Fitting a nanobody to a PadR-type regulator

How can a nanobody hold a surface that mixes a polar loop with helices bearing both hydrophobic and charged side chains? Polar groups need partners once they leave water, and hydrophobic groups need a close fit. This is the problem posed by the target, a transcription regulator PadR N-terminal domain-containing protein from Bacteroidota. All structures and binding effects described here come from computation, and none has been measured.

Target sequence: MSEYSLGSLEETILVIVLMKEESYGVEIAKVYENHVKQSISLPAIHIVLKRLEKKGLVKSSFGEPTPERGGKRKKYYQGTPAGYRIAQELQQRRSEMWSLVPKTSLQYGLI

Starting nanobody: EVQLVESGGGVVQPGGSLRLSCVASRIISDDDVMAWYRQTPGNQRDWLATILLDGDTYYADSVKGRFTVSRDNAKNTVYLQMNSLRPEDTALYYCRDEIDDYWGQGTLVTVSS

Computed backbone of the complex, before any changes:
């Protein structure tokens, strides 16, 4: 059973972080836009990542310095085992609930 | 649940100004991240500006220096001050609670001579 309350955006970003061994905020925003078909601000991405990190579902680290950033290190994010388990549990719960929806229905035009 | 209602749209000449308002029906969440977007027909909604609960602001390059986002937390209201408007700013303007993913219905801004 999940002990966490995750908003829709939190769950989406958590899943995106879990897709790769590591991710940067710009990459996460791009994946979000490709799959959700809606732009999102980098501040929103970072706020959500901080919330997920506070919950122990992701962790952040600093990457290698690059000349393009004046020698500054870029922050990247990785999922945690707890993050993986929670995301998987939420997906399974949603799938089980959906399986109870009728596959045919005159009410929904699904004859 | 939060309802967001935009207002302040209208017709304005190039170089003119408008102020948009977004009123929330209830206090927005603890990690309130409010943003303004705009949309032209056939395109996705494009991000313009974001304001955090503490007042920090962020802007897209296309509007930086011309648009200012602000908020009045006592009124549950976020504003978008748009100056030096151009014909390409013609769009339907939305506010969004980015964390909880609520959208207003939009307010139309038309910039034409």
């Amino acid at each position: 059973m999940s002990e966490y309350s995750l908003g829709s955006l939190e769950e989406t970003i958590l899943v995106i972080v879990l897709m790769k061994e590591e991710s940067y905020g710009v990459e996460i925003a791009k994946v979000y836009e490709n799959h959700v078909k809606q732009s999102i601000s980098l501040p929103a991405i970072h706020i959500v990542l901080k919330r997920l990190e506070k919950k122990g579902l992701v962790k952040s680290s600093f990457g290698e310095p690059t000349p393009e950033r004046g020698g500054k290190r870029k922050k990247y994010y990785q999922g945690t085992p707890a993050g993986y388990r929670i995301a998987q549990e939420l997906q399974q719960r949603r799938s089980e609930m959906w399986s109870l929806v009728p596959k045919t229905s005159l009410q929904y035009g699904l004859i | 649940e939060v309802q967001l209602v935009e207002s302040g749209g209208g017709v304005v000449q190039p170089g003119g100004s408008l102020r948009l308002s977004c009123v929330a029906s209830r206090i927005i969440s603890d990690d309130d991240v409010m943003a303004w977007y705009r949309q032209t027909p056939g395109n996705q909604r494009d991000w313009l500006a974001t304001i955090l609960l503490d007042g920090d602001t962020y802007y897209a390059d296309s509007v930086k220096g011309r648009f200012t986002v602000s908020r009045d937390n006592a009124k549950n209201t976020v504003y978008l001050q748009m100056n030096s408007l151009r014909p390409e700013d013609t769009a339907l303007y939305y506010c969004r609670d980015e964390i909880d993913d609520y959208w207003g219905q939009g307010t139309l801004v038309t910039v034409s001579s």

Residues are numbered sequentially along each chain, without an antibody numbering scheme. Each round mutates the nanobody and is compared with the working design, the best so far, which changes only when a round improves on it.

Q: What does I99Y, in CDR3, do in round 1?

A: Predicted binding is reduced. The binder's Ile99 rests against target Ile47, on a helix. The tyrosine variant cannot be placed reliably, but a large ring may fit poorly there.

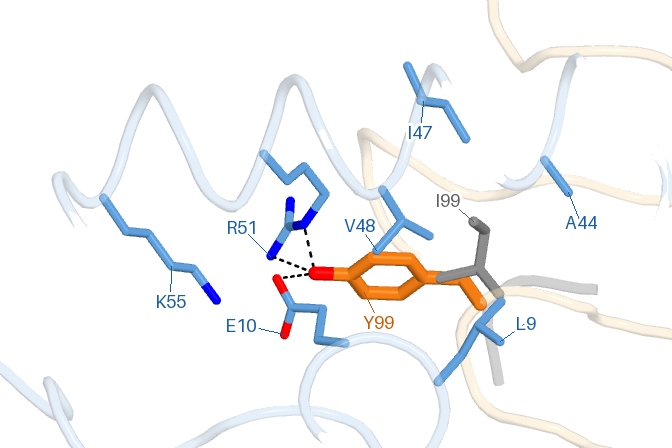
I99Y near target Ala44, Ile47 and Val48, with the old side chain gray, the new one orange and target residues blue. Here and below, any dashes link polar atoms that lie close in one sampled model; a bond that most other predictions lack is treated as absent in the text.

Q: Round 2 tries R96Y, also in CDR3. What follows?

A: Computed binding goes down. Arg96 hydrogen-bonds to target Tyr32 and the backbone of target Ser39. A rigid ring probably cannot reproduce that reach, though the variant's position is uncertain.

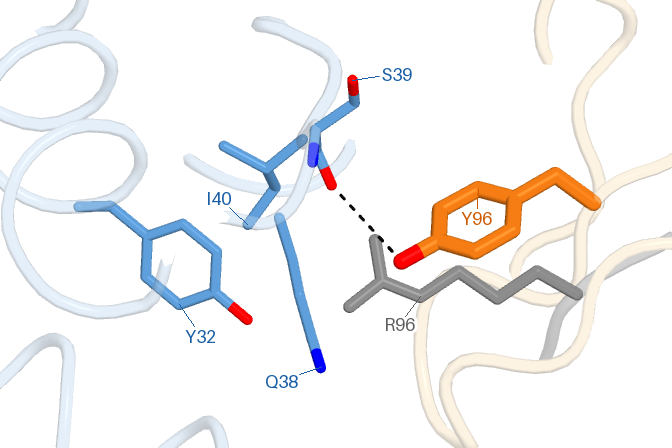
R96Y beside target Tyr32, Gln38 and Ser39.

Q: How does D31Q+L52M+E98L, spanning all three CDRs, fare in round 3?

A: The predicted effect is negative. Asp31 forms a salt bridge with target Arg51, Leu52 grazes target Ile47, and Glu98 hydrogen-bonds to the side chain and backbone of target Ser41. Both acids are removed, but with no dependable model the loss cannot be assigned to one mutation.

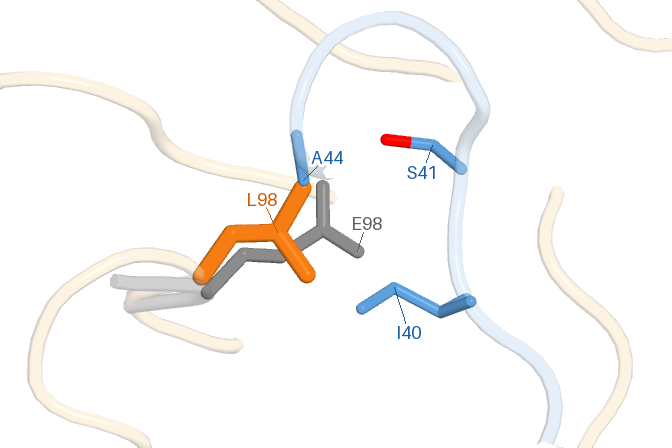
E98L overlaid on the earlier complex, near target Ile40, Ser41 and Ala44.

Q: What happens with E98Y in round 4?

A: Predicted affinity decreases. Glu98 lies against target Ala44 while bonding to Ser41. No clear binding mode emerges for tyrosine, whose hydroxyl is probably a poor substitute for a carboxylate that can accept several hydrogen bonds.

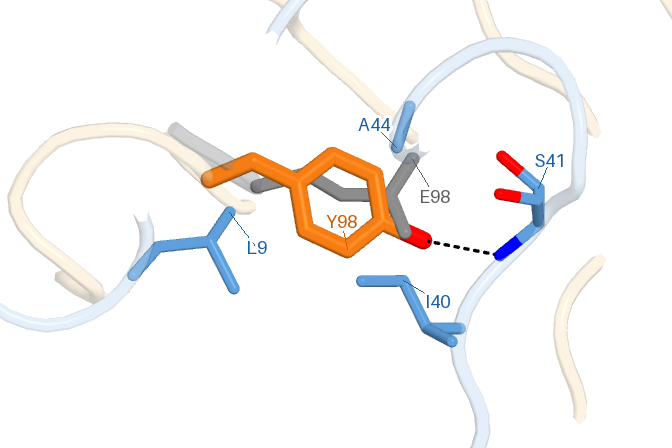
E98Y with target Ile40, Ser41 and Ala44.

Q: What comes of I99V in round 5?

A: This is a predicted gain, and Val99 enters the working design. Where isoleucine met target Ile47, valine also meets Val48 and Arg51, and the binder's Asp100 gains a salt bridge to Arg51. The smaller side chain plausibly lets CDR3 settle closer to the helix.

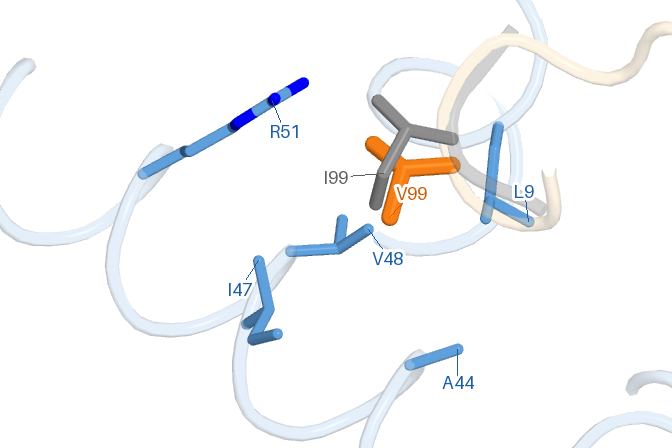
I99V among target Ile47, Val48 and Arg51.

Q: Round 6 makes D101Y in CDR3. What is the result?

A: Computed binding goes down sharply. Asp101 has no lasting contact with the target, and the variant has no trustworthy placement, so contacts do not explain the loss.

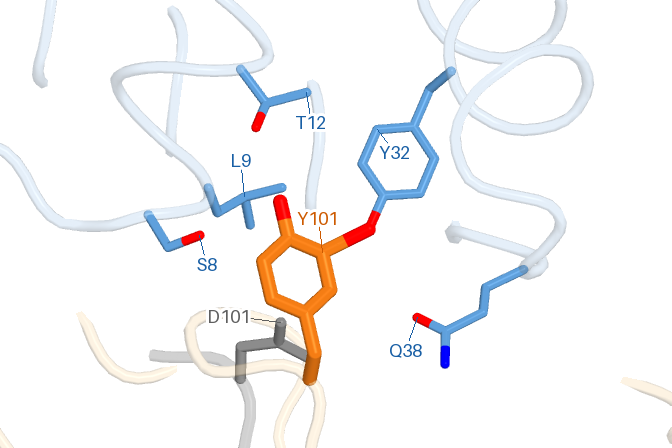
D101Y near target Ser8, Leu9, Tyr32 and Gln38.

Q: What does S29I+Y58L+V99P do across the CDRs in round 7?

A: It brings a large predicted loss. Ser29 brushes target Arg51, Tyr58 lies on target Pro43, and Val99 sits against the Ile47 helix. Proline could distort CDR3 and leucine gives up a ring, but the docking is unresolved and the causes cannot be separated.

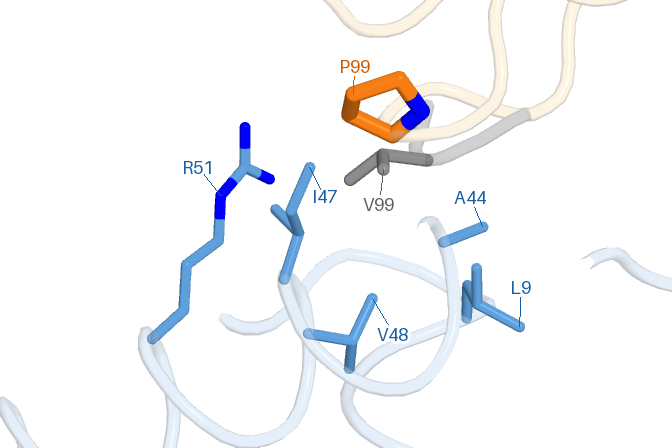
V99P overlaid on the earlier complex, by target Ile47, Val48 and Arg51.

Q: How does round 8 turn out with D31S+L52N?

A: Predicted binding is reduced. Serine cannot keep Asp31's salt bridge to target Arg51, and asparagine puts a polar group where Leu52 skims target Ile47. Either might matter, since the new contacts are uncertain.

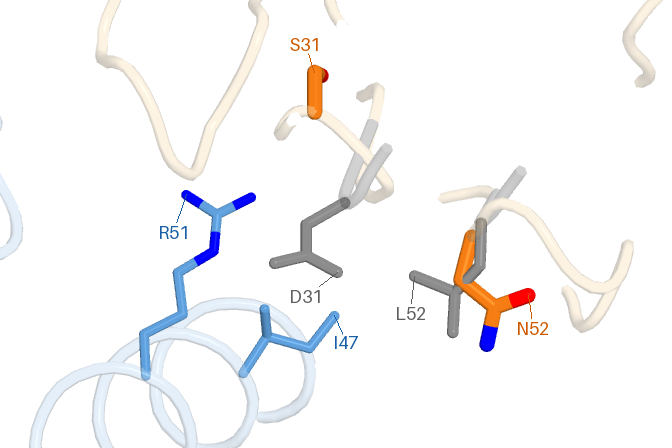
D31S+L52N with target Ile47 and Arg51.

Q: What is the effect of T50Q, in CDR2, in round 9?

A: Predicted affinity decreases greatly. Thr50 hydrogen-bonds to target Ser41. Glutamine is also polar but may be too long for the space, an inference without a reliable model to check it.

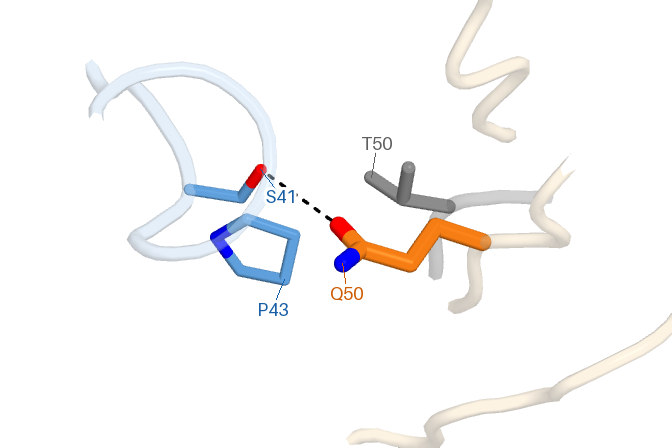
T50Q beside target Ser41 and Pro43.

Q: Round 10 pairs CDR1 and CDR2 mutations, V33A+Y58H. What follows?

A: Computed binding goes up, and both are kept. Val33 contacted target Ile47, whereas Ala33 meets Ala44. His58 lies on target Pro43 as tyrosine did, and Asp31 stops packing against Arg51 while keeping its salt bridge. Smaller side chains may allow a closer seat, but this round cannot divide the credit.

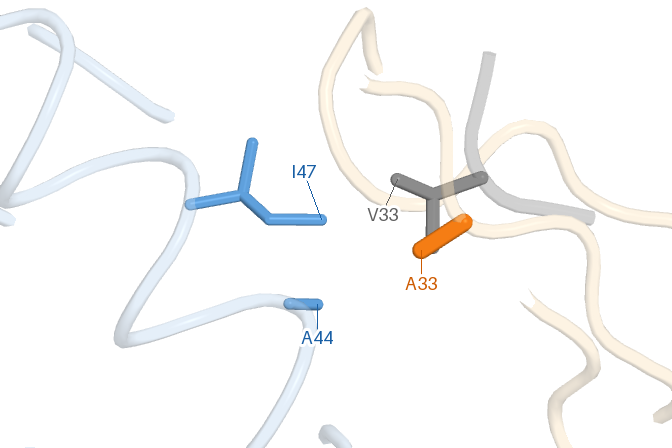
V33A near target Ala44 and Ile47.

Q: What does T50S+D101Y do in round 11?

A: The predicted effect is strongly negative. Thr50 bonds to target Ser41, and Asp101 now just reaches target Ser8. The variant cannot be positioned with confidence. Since D101Y alone gave a large predicted loss earlier, this says little about serine.

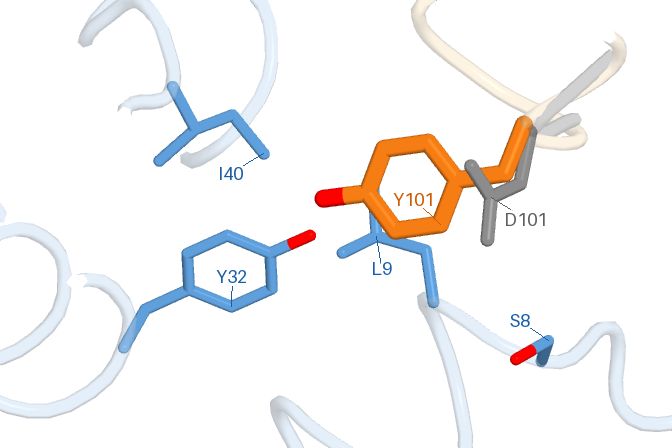
D101Y overlaid on the earlier complex, near target Ser8, Leu9 and Tyr32.

Q: How does H58W+R96W fare in round 12?

A: Predicted binding is much reduced. Bulky indoles replace His58, on target Pro43, and Arg96, bonded to target Tyr32. Crowding at 96 would agree with round 2, though the arrangement is unclear and Trp58 may contribute.

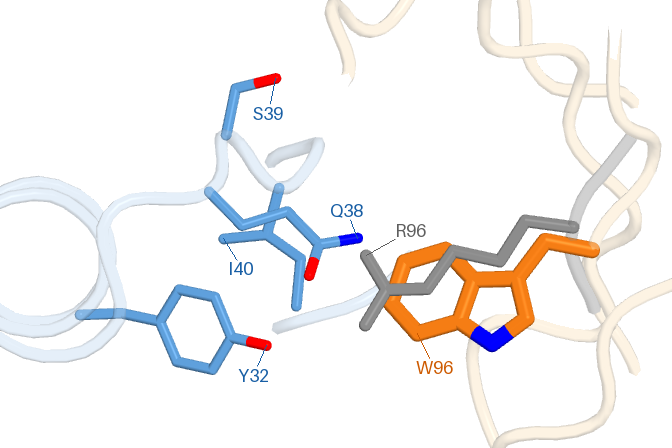
R96W with target Tyr32, Gln38 and Ser39.

Q: What happens with E98V in round 13?

A: Computed binding goes down steeply. No convincing complex is found, and valine's side chain cannot make Glu98's hydrogen bonds to target Ser41. With the tyrosine and leucine variants, this suggests that the position needs its polar acceptor.

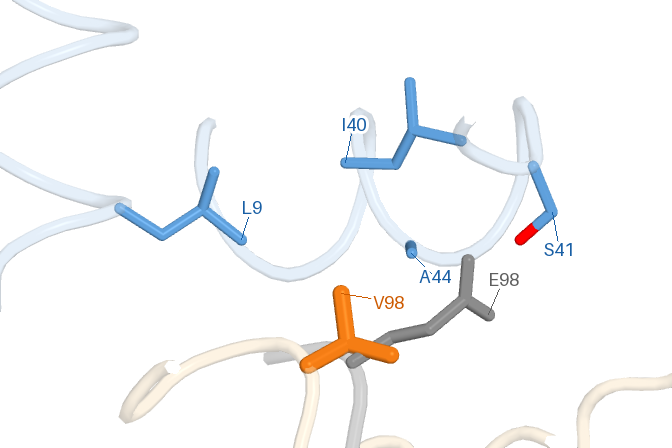
E98V near target Ile40, Ser41 and Ala44.

Q: What comes of L52I in round 14?

A: Predicted binding is essentially unchanged, so Leu52 stays. Leucine now presses on target Pro43, while isoleucine only grazes Pro43 and Ile47. Framework hydrogen bonds from Gln44 to target Glu33 and from Arg45 to target Gln38 also disappear, and the contacts do not explain why this costs so little.

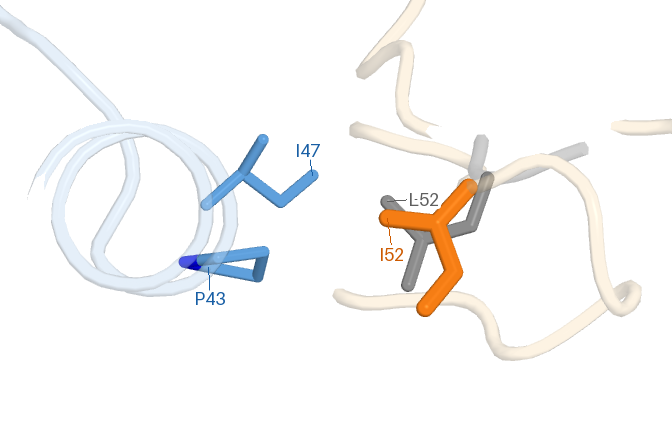
L52I beside target Pro43 and Ile47.

Q: Round 15 combines D31Y+A33I+D101Y. What is the result?

A: A large predicted loss follows. Asp31 contacts target Ile47 and Arg51, Ala33 meets target Ala44, and Asp101 skims target Ser8. Each replacement adds bulk, but the binding geometry is in doubt and D101Y could account for the loss alone.

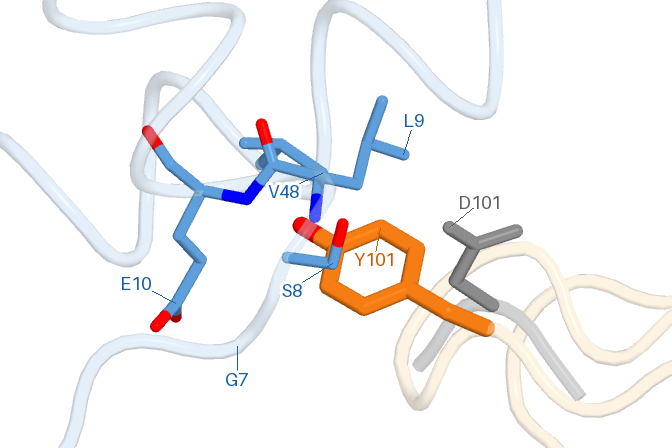
D101Y overlaid on the earlier complex, near target Ser8, Leu9 and Glu10.

Q: What does H58Y do in round 16?

A: Predicted affinity stays about level, and His58 remains. Either ring lies against target Pro43. Because this reverses one mutation of round 10, it points to V33A as the likely source of that gain.

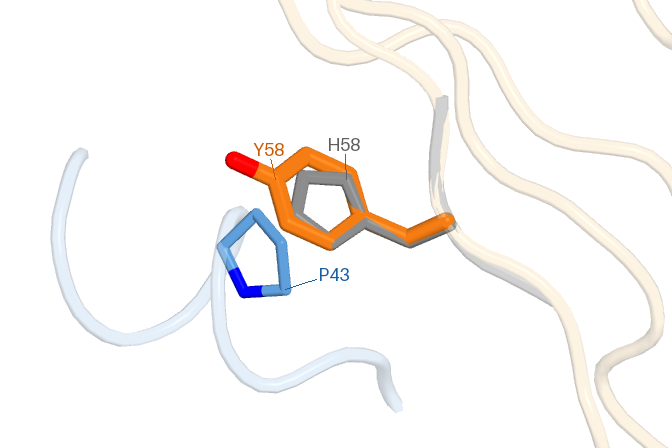
H58Y next to target Pro43.

Q: How does D31I turn out in round 17?

A: Predicted binding is improved, and Ile31 is carried forward. Asp31 touched target Ile47 and paired with Arg51, whereas isoleucine makes no persistent contact. The binder's Asp32 takes over both roles, framework Gln44 packs against target Glu33, and Ala33 leaves Ala44. The benefit seems to come from a rearranged CDR1, and the earlier losses involving position 31 need not mean that its acid is essential.

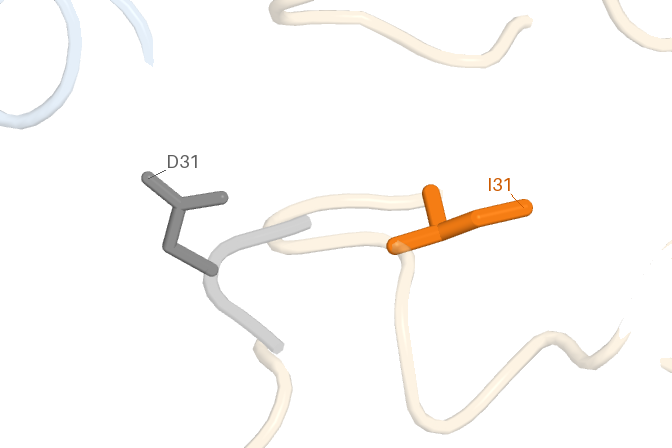
D31I with the old binder overlaid on the new complex, and no target residue near enough to draw.

Q: What is the effect of L53I+R96S+D101Y, in CDR2 and CDR3, in round 18?

A: Predicted affinity increases, and all three join the working design. Position 53 makes no steady contact before or after, and Ser96 gives up arginine's hydrogen bond to target Tyr32. Tyr101 lightly touches target Tyr32 and Gln38, as well as Ser8 and Leu9, which aspartate already grazed. Framework Tyr37 and Arg45 gain packing against Gln38, while Tyr37 loses packing on target Ser39 and Glu98 on target Ile40.

Every earlier D101Y variant kept Arg96, so serine may make room for the ring. That is an inference, as no variant isolates the pair.

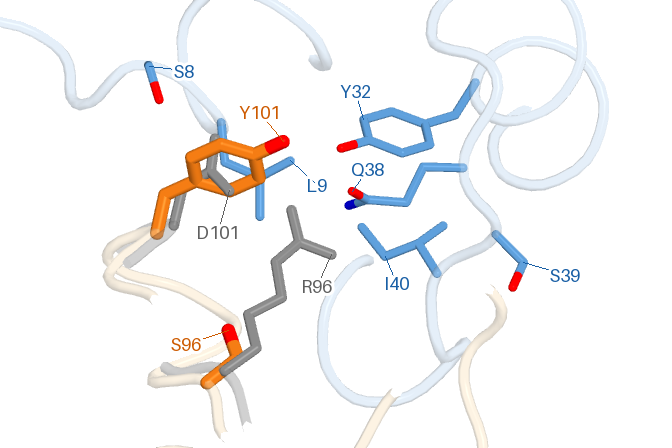
R96S+D101Y near target Leu9, Tyr32 and Gln38.

Q: What does D100L, in CDR3, do in round 19?

A: Computed binding goes down substantially. Asp100 forms a salt bridge with target Arg51, which leucine only brushes. Losing the charge pair is the likely cause.

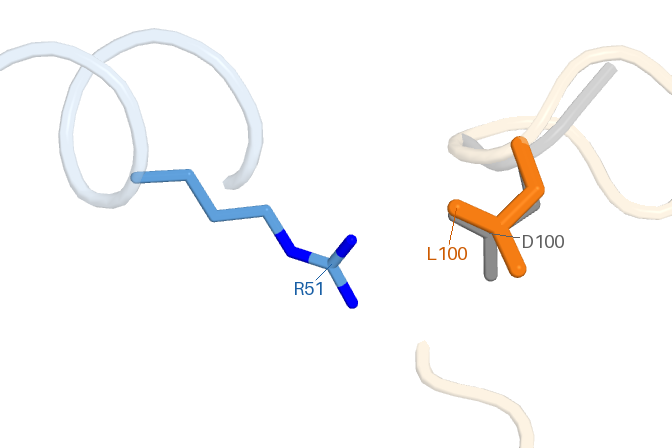
D100L beside target Arg51.

The best design overall is that of round 18, carrying D31I+V33A+L53I+Y58H+R96S+I99V+D101Y. Its predicted binding is far better than that of the start, and its interface is modelled with confidence.

Final nanobody: EVQLVESGGGVVQPGGSLRLSCVASRIISDIDAMAWYRQTPGNQRDWLATILIDGDTHYADSVKGRFTVSRDNAKNTVYLQMNSLRPEDTALYYCSDEVDYYWGQGTLVTVSS

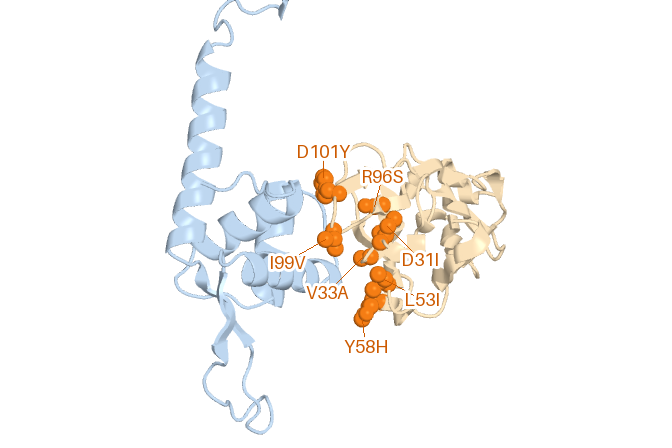
The final complex, with the target pale blue, the binder pale orange and side chains that differ from the start as orange spheres.

Along the target's loop, the predictions favor polar partners. Glu98 bonds to Ser41, while framework Tyr37, Arg45 and Trp47 bond to Ser39. Arg45 and Trp103 pack against Gln38, and Gln44 bonds to Glu33, although the binder's Asp46 leaves a like charge near that acid.

On the helix running from Pro43 to Arg51, the predictions favor compact packing and negative charge: valine at 99 against Ala44 and Ile47, alanine at 33, leucine at 52 and histidine or tyrosine at 58 against Pro43, and aspartates at 32 and 100 for Arg51. They disfavor hydrophobic replacements for Glu98 or Asp100, glutamine in place of Thr50, and large rings at 96 or 99. Tyrosine at 101 is favored only in the design that also carries Ser96 and Ile53, so it is best treated as part of that combination.